Designing a minibinder against a scabin-related ADP-ribosyltransferase

The target is a scabin-related ADP-ribosyltransferase from Kitasatospora.

Target sequence: MLAGATPILVHNCNSVYRADTRGHDEIFANGFEPKGDNVDINQHVHENRPDSGFVSTSKTKEAAEGFADDTYMGDETHIYKVRGSGIDVNAHFGADSPYPWEEEIAVAGKIHPHDIEGVWNHLGEWTANPGFRR

Starting binder: LELLFKYFYNFFKSRGMSEEKIKERKKFVEKHFMDEVNKFVEKMEKKGLSESEYLHEIRKFMPDFMKKLRAARKKEREELLQ

Backbone model:
Amino acid sequence: MLAGATPILVHNCNSVYRADTRGHDEIFANGFEPKGDNVDINQHVHENRPDSGFVSTSKTKEAAEGFADDTYMGDETHIYKVRGSGIDVNAHFGADSPYPWEEEIAVAGKIHPHDIEGVWNHLGEWTANPGFRR
Amino acid sequence: LELLFKYFYNFFKSRGMSEEKIKERKKFVEKHFMDEVNKFVEKMEKKGLSESEYLHEIRKFMPDFMKKLRAARKKEREELLQ
Repeated sequence: MLAGATPILVHNCNSVYRADTRGHDEIFANGFEPKGDNVDINQHVHENRPDSGFVSTSKTKEAAEGFADDTYMGDETHIYKVRGSGIDVNAHFGADSPYPWEEEIAVAGKIHPHDIEGVWNHLGEWTANPGFRR
Repeated sequence: LELLFKYFYNFFKSRGMSEEKIKERKKFVEKHFMDEVNKFVEKMEKKGLSESEYLHEIRKFMPDFMKKLRAARKKEREELLQ
């Protein structure tokens, strides 16, 4: 029972997905950096904060693809597959989750290059990250 | 209706879309989906919902609506690129 506002943090080693216009030469070298260090999940989800300490990802590849389509990524579409965990926004907010179709997993802090499994380009072609550590 | 379009605007703004692109997306909805949107809104108004309850219903409505919107936009883009 979620009475009393205690959050459910779903932690697992499953893959999460991120749509990004930056190509794998940059991302496999540098990973994904948050814009800042504000780890207030409410501010991250409900506001487009320039200081967010979360990197947004999607629980499913399909949700990440929807985001890329919605934001007109086109030929710059890259869907990264990442080993990681974070706050499951829908589980955290329940019925109050503002955009439940996004299936967001909010990863606190940097997604390190060795956690990035690979990327699909706009044609659906996979490139594995040689730096990925199993 | 106003709450639904405000929700829509806030979503796309949060994803970094420009005001111009959000306006374009709103016009596309108005052109192609206003009957469906109006049916939803009329159904909600009959229920006498609080704002918070109305937002919950919008969140339930949006997953299927967004799928339809994406498909219609993709089809229109493909036809324009021919």

All structures and binding outcomes here are computed predictions, not measurements.

1. The first design combines M17L and K23E. Binder loop residue M17 only grazes target D70 and Y72, and K23 in helix 2 makes no lasting contact. Predicted binding is unchanged, so the starting design stays. L17 rests against target T71, but binder K21 and R25 stop packing against target Y72, so gains and losses may cancel.

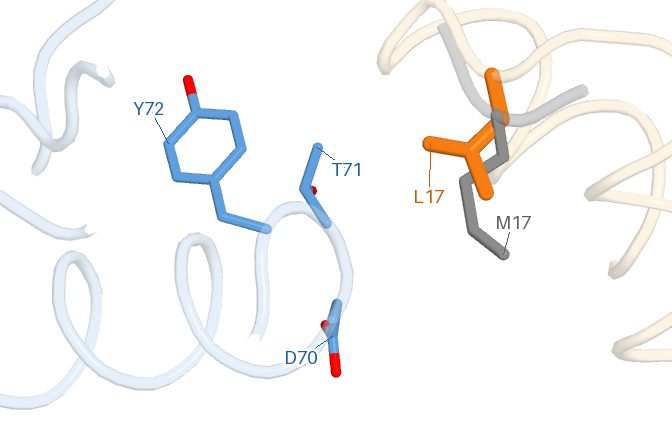
M17L with target D70, T71 and Y72; the old side chain is gray, the new one orange and target residues blue. The close-ups each come from a single predicted structure, whose polar contacts are dashed; the text follows the consensus of the predictions, so the two can differ.

2. R77K replaces a helix 3 arginine that forms a salt bridge with target D69. Predicted affinity holds level, and the change is not kept. Lysine makes the same bridge, which suggests that either positive side chain serves here.

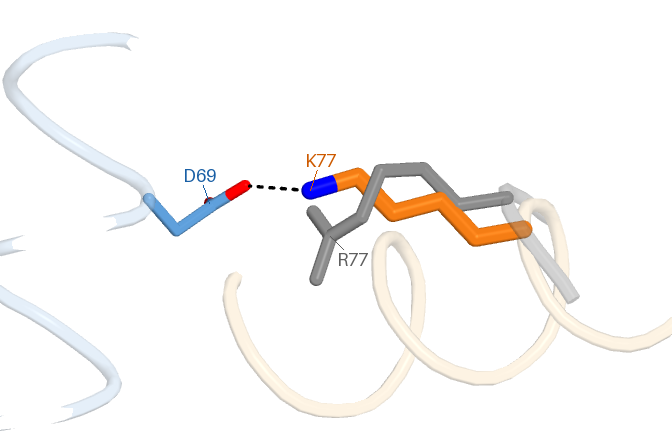
R77K beside target D69, with the old binder laid onto the new pose.

3. F11M and R77M alter the helix 1 ring that lies against target Y99, W101 and E102, and the arginine paired with target D69. The design is predicted to bind worse and is dropped. It has no reliable modelled placement, so the loss of the ring, the charge or both could be responsible.

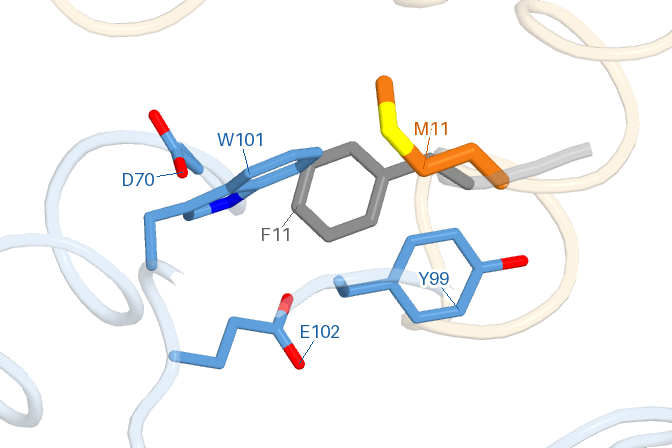
F11M with target D70, Y99, W101 and E102.

4. S14D and R15E put two acids in helix 1. S14 brushes target N48 and Y99, while R15 lies on target F67 and pairs with target E102. Predicted affinity decreases, and neither change is kept. The new contacts are uncertain, but repulsion from target E102 is a plausible cause.

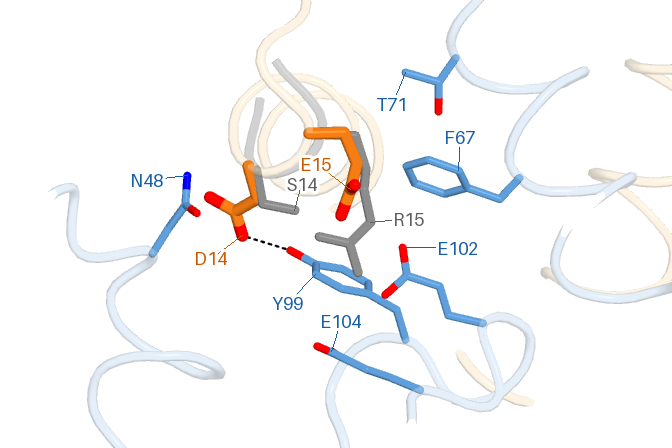
S14D and R15E with target residues including N48, F67, Y99 and E102.

5. E24M changes a helix 2 residue at the fringe of target Y72. Predicted binding is about the same, and the starting design stands. M24 finds no stable partner on the target, so this position seems to contribute little.

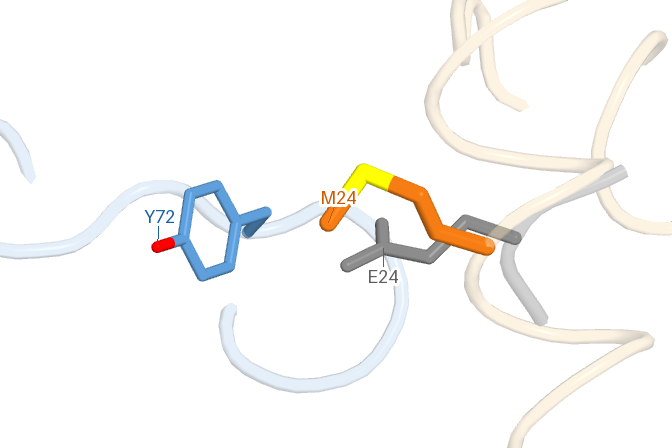
E24M near target Y72.

6. F11G and F12L replace adjacent binder rings, the first against target Y99, W101 and E102, the second against target D70. Predicted binding is reduced, and both are discarded. No dependable arrangement emerges. Glycine removes the side chain and tends to destabilize helices, although F12L may share the blame.

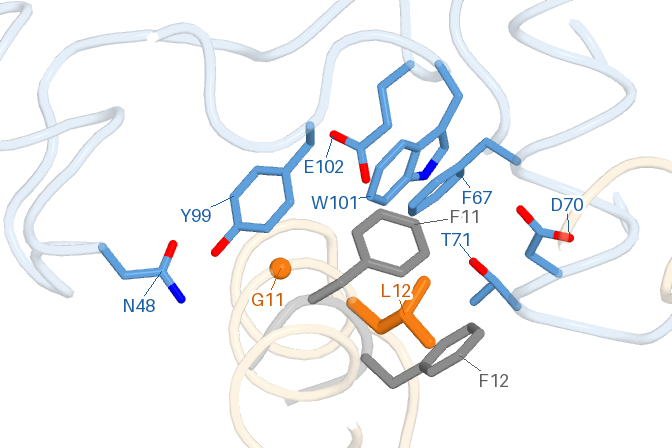
F11G and F12L with target residues including D70, Y99, W101 and E102.

7. F11M returns, now with K21R. Binder F11 touches target Y99, W101 and E102, and K21 in helix 2 leans on target Y72. Predicted affinity is essentially unchanged, so neither is adopted. M11 still meets target Y99 and W101. Binder R21 and R15 gain salt bridges to target E76 and D70 respectively, while binder R73 and R77 lose theirs to target D69. Methionine thus appears able to stand in for the ring, at least alongside R21.

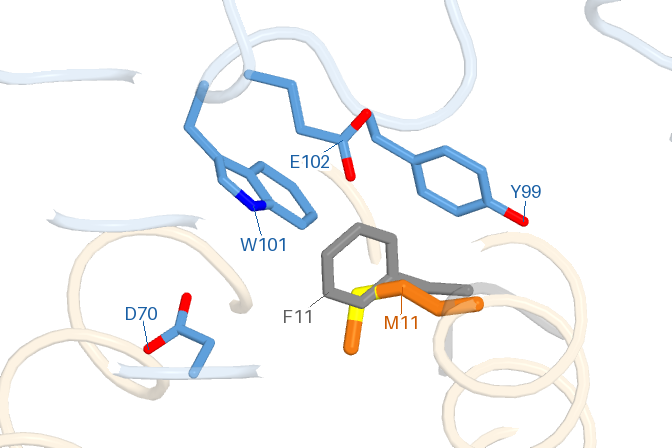
F11M with target D70, Y99, W101 and E102.

8. F11I comes with R73L. F11 sits against target Y99, W101 and E102, while R73 in helix 3 pairs with target D69 and both packs against and hydrogen-bonds to target Y72. This design is predicted to bind worse and is set aside. Its placement is unresolved. Branched isoleucine may fit poorly, and leucine cannot supply arginine's polar bonds, but the effects cannot be separated.

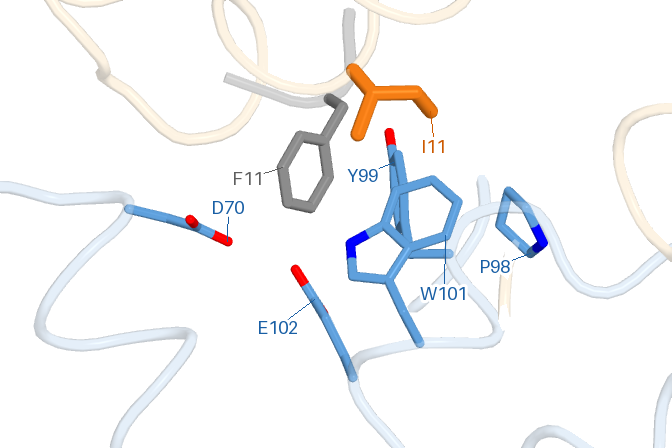
F11I with target D70, P98, Y99, W101 and E102.

9. M17L returns, now with F28L. M17 lightly touches target D70 and Y72, and F28 in helix 2 has no persistent target contact. Predicted affinity increases, making this the best design so far, and both changes carry forward. L17 again meets target T71, binder R15 gains packing against target Y99, and L28 stays out of contact. Since M17L brings no gain in design 1, either F28L helps indirectly or K23E masks a benefit there; the contacts do not settle which.

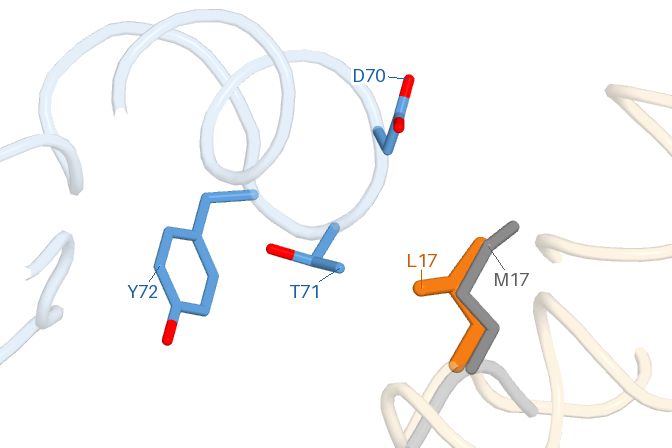
M17L with target D70, T71 and Y72.

10. R25E reverses the charge of a helix 2 residue that hydrogen-bonds to the backbone of target D70. Predicted binding is greatly improved, and this single change is kept. E25 hydrogen-bonds to target Y72 and packs against it, and binder L17 and K21 also close onto that ring. Farther away, binder R59 gains a salt bridge to target D96. The shorter glutamate can accept a hydrogen bond from the tyrosine hydroxyl and may offset nearby positive charges on the binder, probably giving the ring a snugger seat.

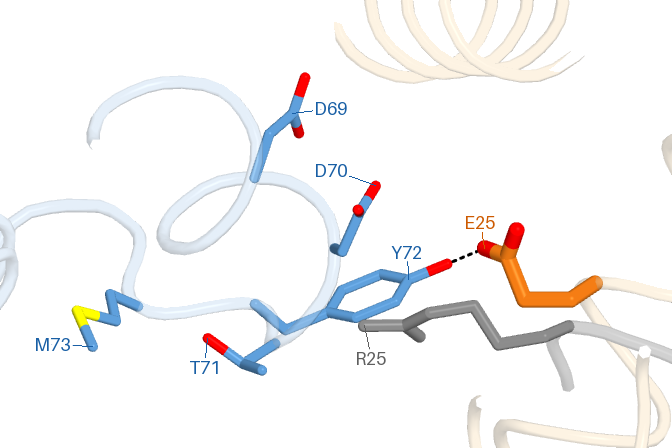
R25E with target D69, D70, T71, Y72 and M73.

11. F11L is paired with R59G. F11 contacts target Y99, W101 and E102. In helix 3, R59 bonds to the backbone of target A95, pairs with target D96 and lies along target D96, P98 and P100. Predicted affinity decreases sharply, leaving design 10 in place. L11 retains only target Y99, G59 makes no lasting contact, and binder Y7 stops packing against target W101. Thinner packing at both sites probably explains the drop.

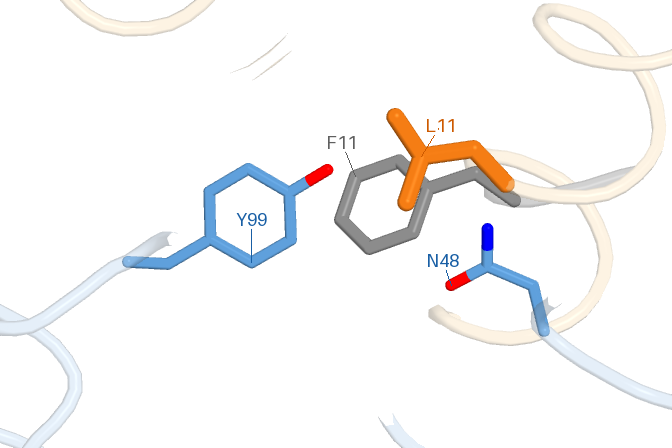
F11L with target N48 and Y99, with the old binder laid onto the new pose.

12. F33L and R59H change a helix 2 residue with no regular target contact and the arginine that engages target A95, D96, P98 and P100. The design is predicted to bind better and becomes the best design so far. H59 gives up the salt bridge but hydrogen-bonds to the backbone of target A95 and S97, still touching D96 and P98. Binder P63 gains target P100. Compact histidine may suit this target loop, though L33, which remains out of contact, could help indirectly.

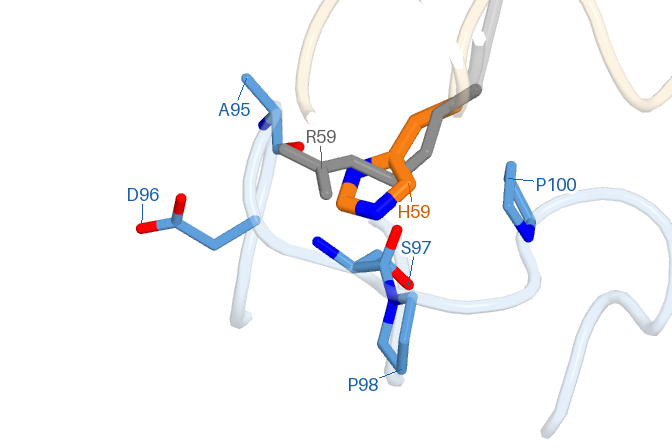
R59H with target A95, D96, S97, P98 and P100.

13. F11L is tried with R73V. F11 lies against target Y99, W101 and E102, and binder R73 now packs against target D69 and Y72 and forms salt bridges with D69 and D70. Predicted binding is strongly reduced, so design 12 stays. The bound geometry is uncertain, but valine cannot pair with the aspartates, and leucine may cover less of the target than phenylalanine.

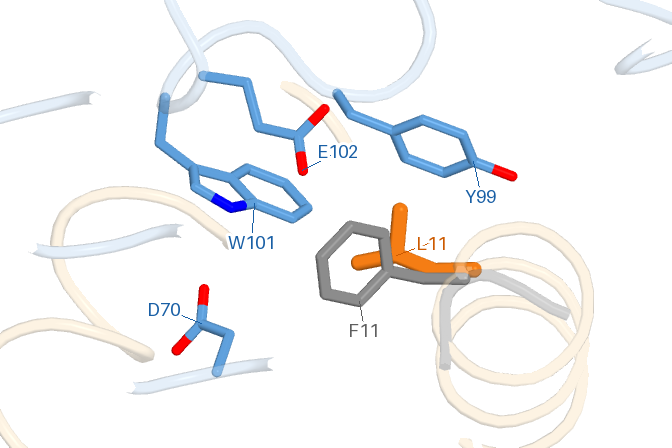
F11L with target D70, Y99, W101 and E102, with the variant laid onto the earlier design's pose.

14. F11Y and R70S add a hydroxyl to the ring facing target Y99, W101 and E102, and shorten a helix 3 residue that touches target G66 and pairs with target D70. A large decrease in predicted affinity follows, and neither is kept. Y11 preserves the packing and adds a hydrogen bond to target W101, while S70 only hydrogen-bonds to target D69. The lost arginine contacts are a likely cause, although burying the hydroxyl could also carry a cost.

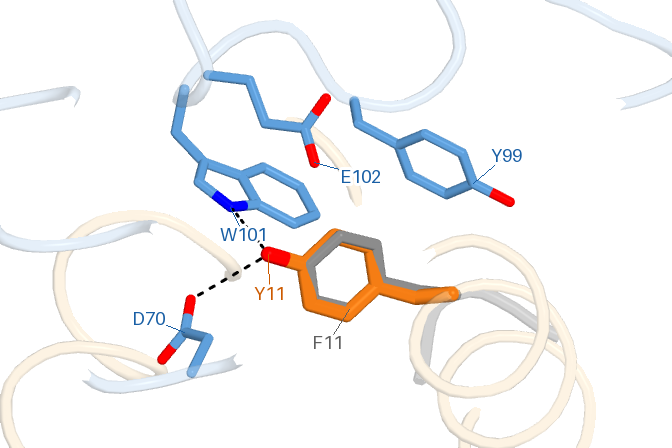
F11Y with target D70, Y99, W101 and E102.

15. K21I and E25W put hydrophobic side chains at two binder positions that pack against target Y72, with E25 also hydrogen-bonding to it. The design is predicted to bind much worse and is dropped. The binder sits differently, with I21 against target M73 and W25 only skimming target Y72. Tryptophan may be too bulky here, and it cannot accept a hydrogen bond as glutamate does, but K21I may also contribute.

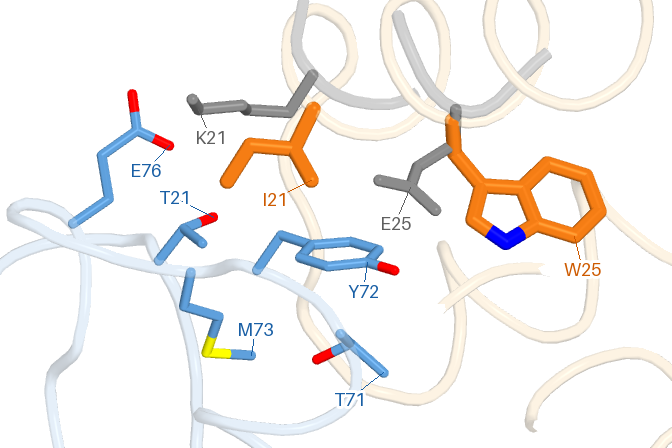
K21I and E25W with target residues including Y72 and M73, with the old binder laid onto the new pose.

16. H59R is combined with R70K. Binder H59 bonds to the backbone of target A95 and S97 and touches D96 and P98; binder R70 meets target G66 and D70. Predicted affinity decreases steeply, and both are rejected. In an altered binding position, R59 touches target H46 and P98 and bonds to the backbone of target D96. K70 keeps the bridge to target D70 but loses target G66. Because R59 is accommodated in design 10, arginine's shape at binder position 70 may matter beyond its charge, though neither change is tested alone.

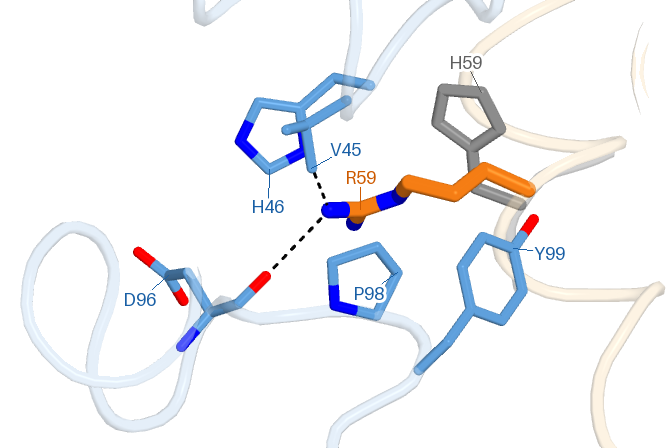
H59R with target residues including H46, D96 and P98, with the old binder laid onto the new pose.

The best design overall is design 12, which carries M17L, R25E, F28L, F33L and R59H. It is predicted to bind far better than the start, and its interface is modelled with confidence.

Final binder: LELLFKYFYNFFKSRGLSEEKIKEEKKLVEKHLMDEVNKFVEKMEKKGLSESEYLHEIHKFMPDFMKKLRAARKKEREELLQ

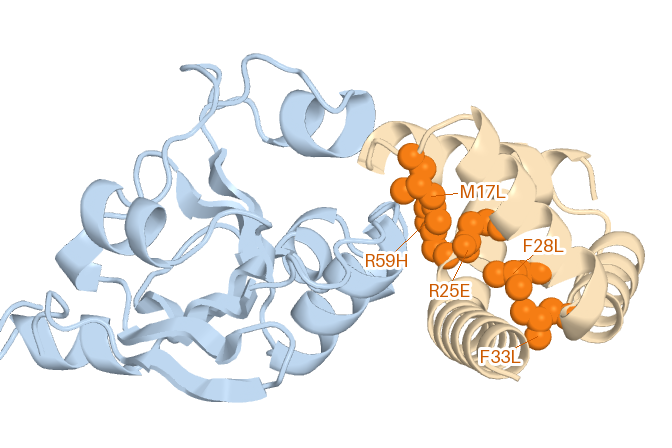
The final complex, with the target pale blue, the binder pale orange and side chains that differ from the start as orange spheres.

The predictions favor a binder that covers target Y99 and W101 with aromatic and hydrophobic side chains: Y7 and F11 meet both, and M62, P63 and M66 add to the packing on W101. Binder position 11 appears to suit phenylalanine, with methionine tolerated in one pairing, although every replacement there comes with a second change. Around target Y72, the clearest preference is for glutamate at binder position 25, supported by L17 and K21. Along the target loop from A95 to P98, the favored design uses binder H59, introduced together with L33, to bond to the backbone.

The predictions also favor positive binder side chains opposite the target's acids: R15 for E102, R70 for D70, R73 for D69 and D70, and arginine or lysine at position 77 for D69. Judging from paired changes, they disfavor acids at binder positions 14 and 15, glycine at 11 or 59, branched aliphatic residues at 11 or 73, shorter side chains at 70, and hydrophobic replacements at 21 and 25.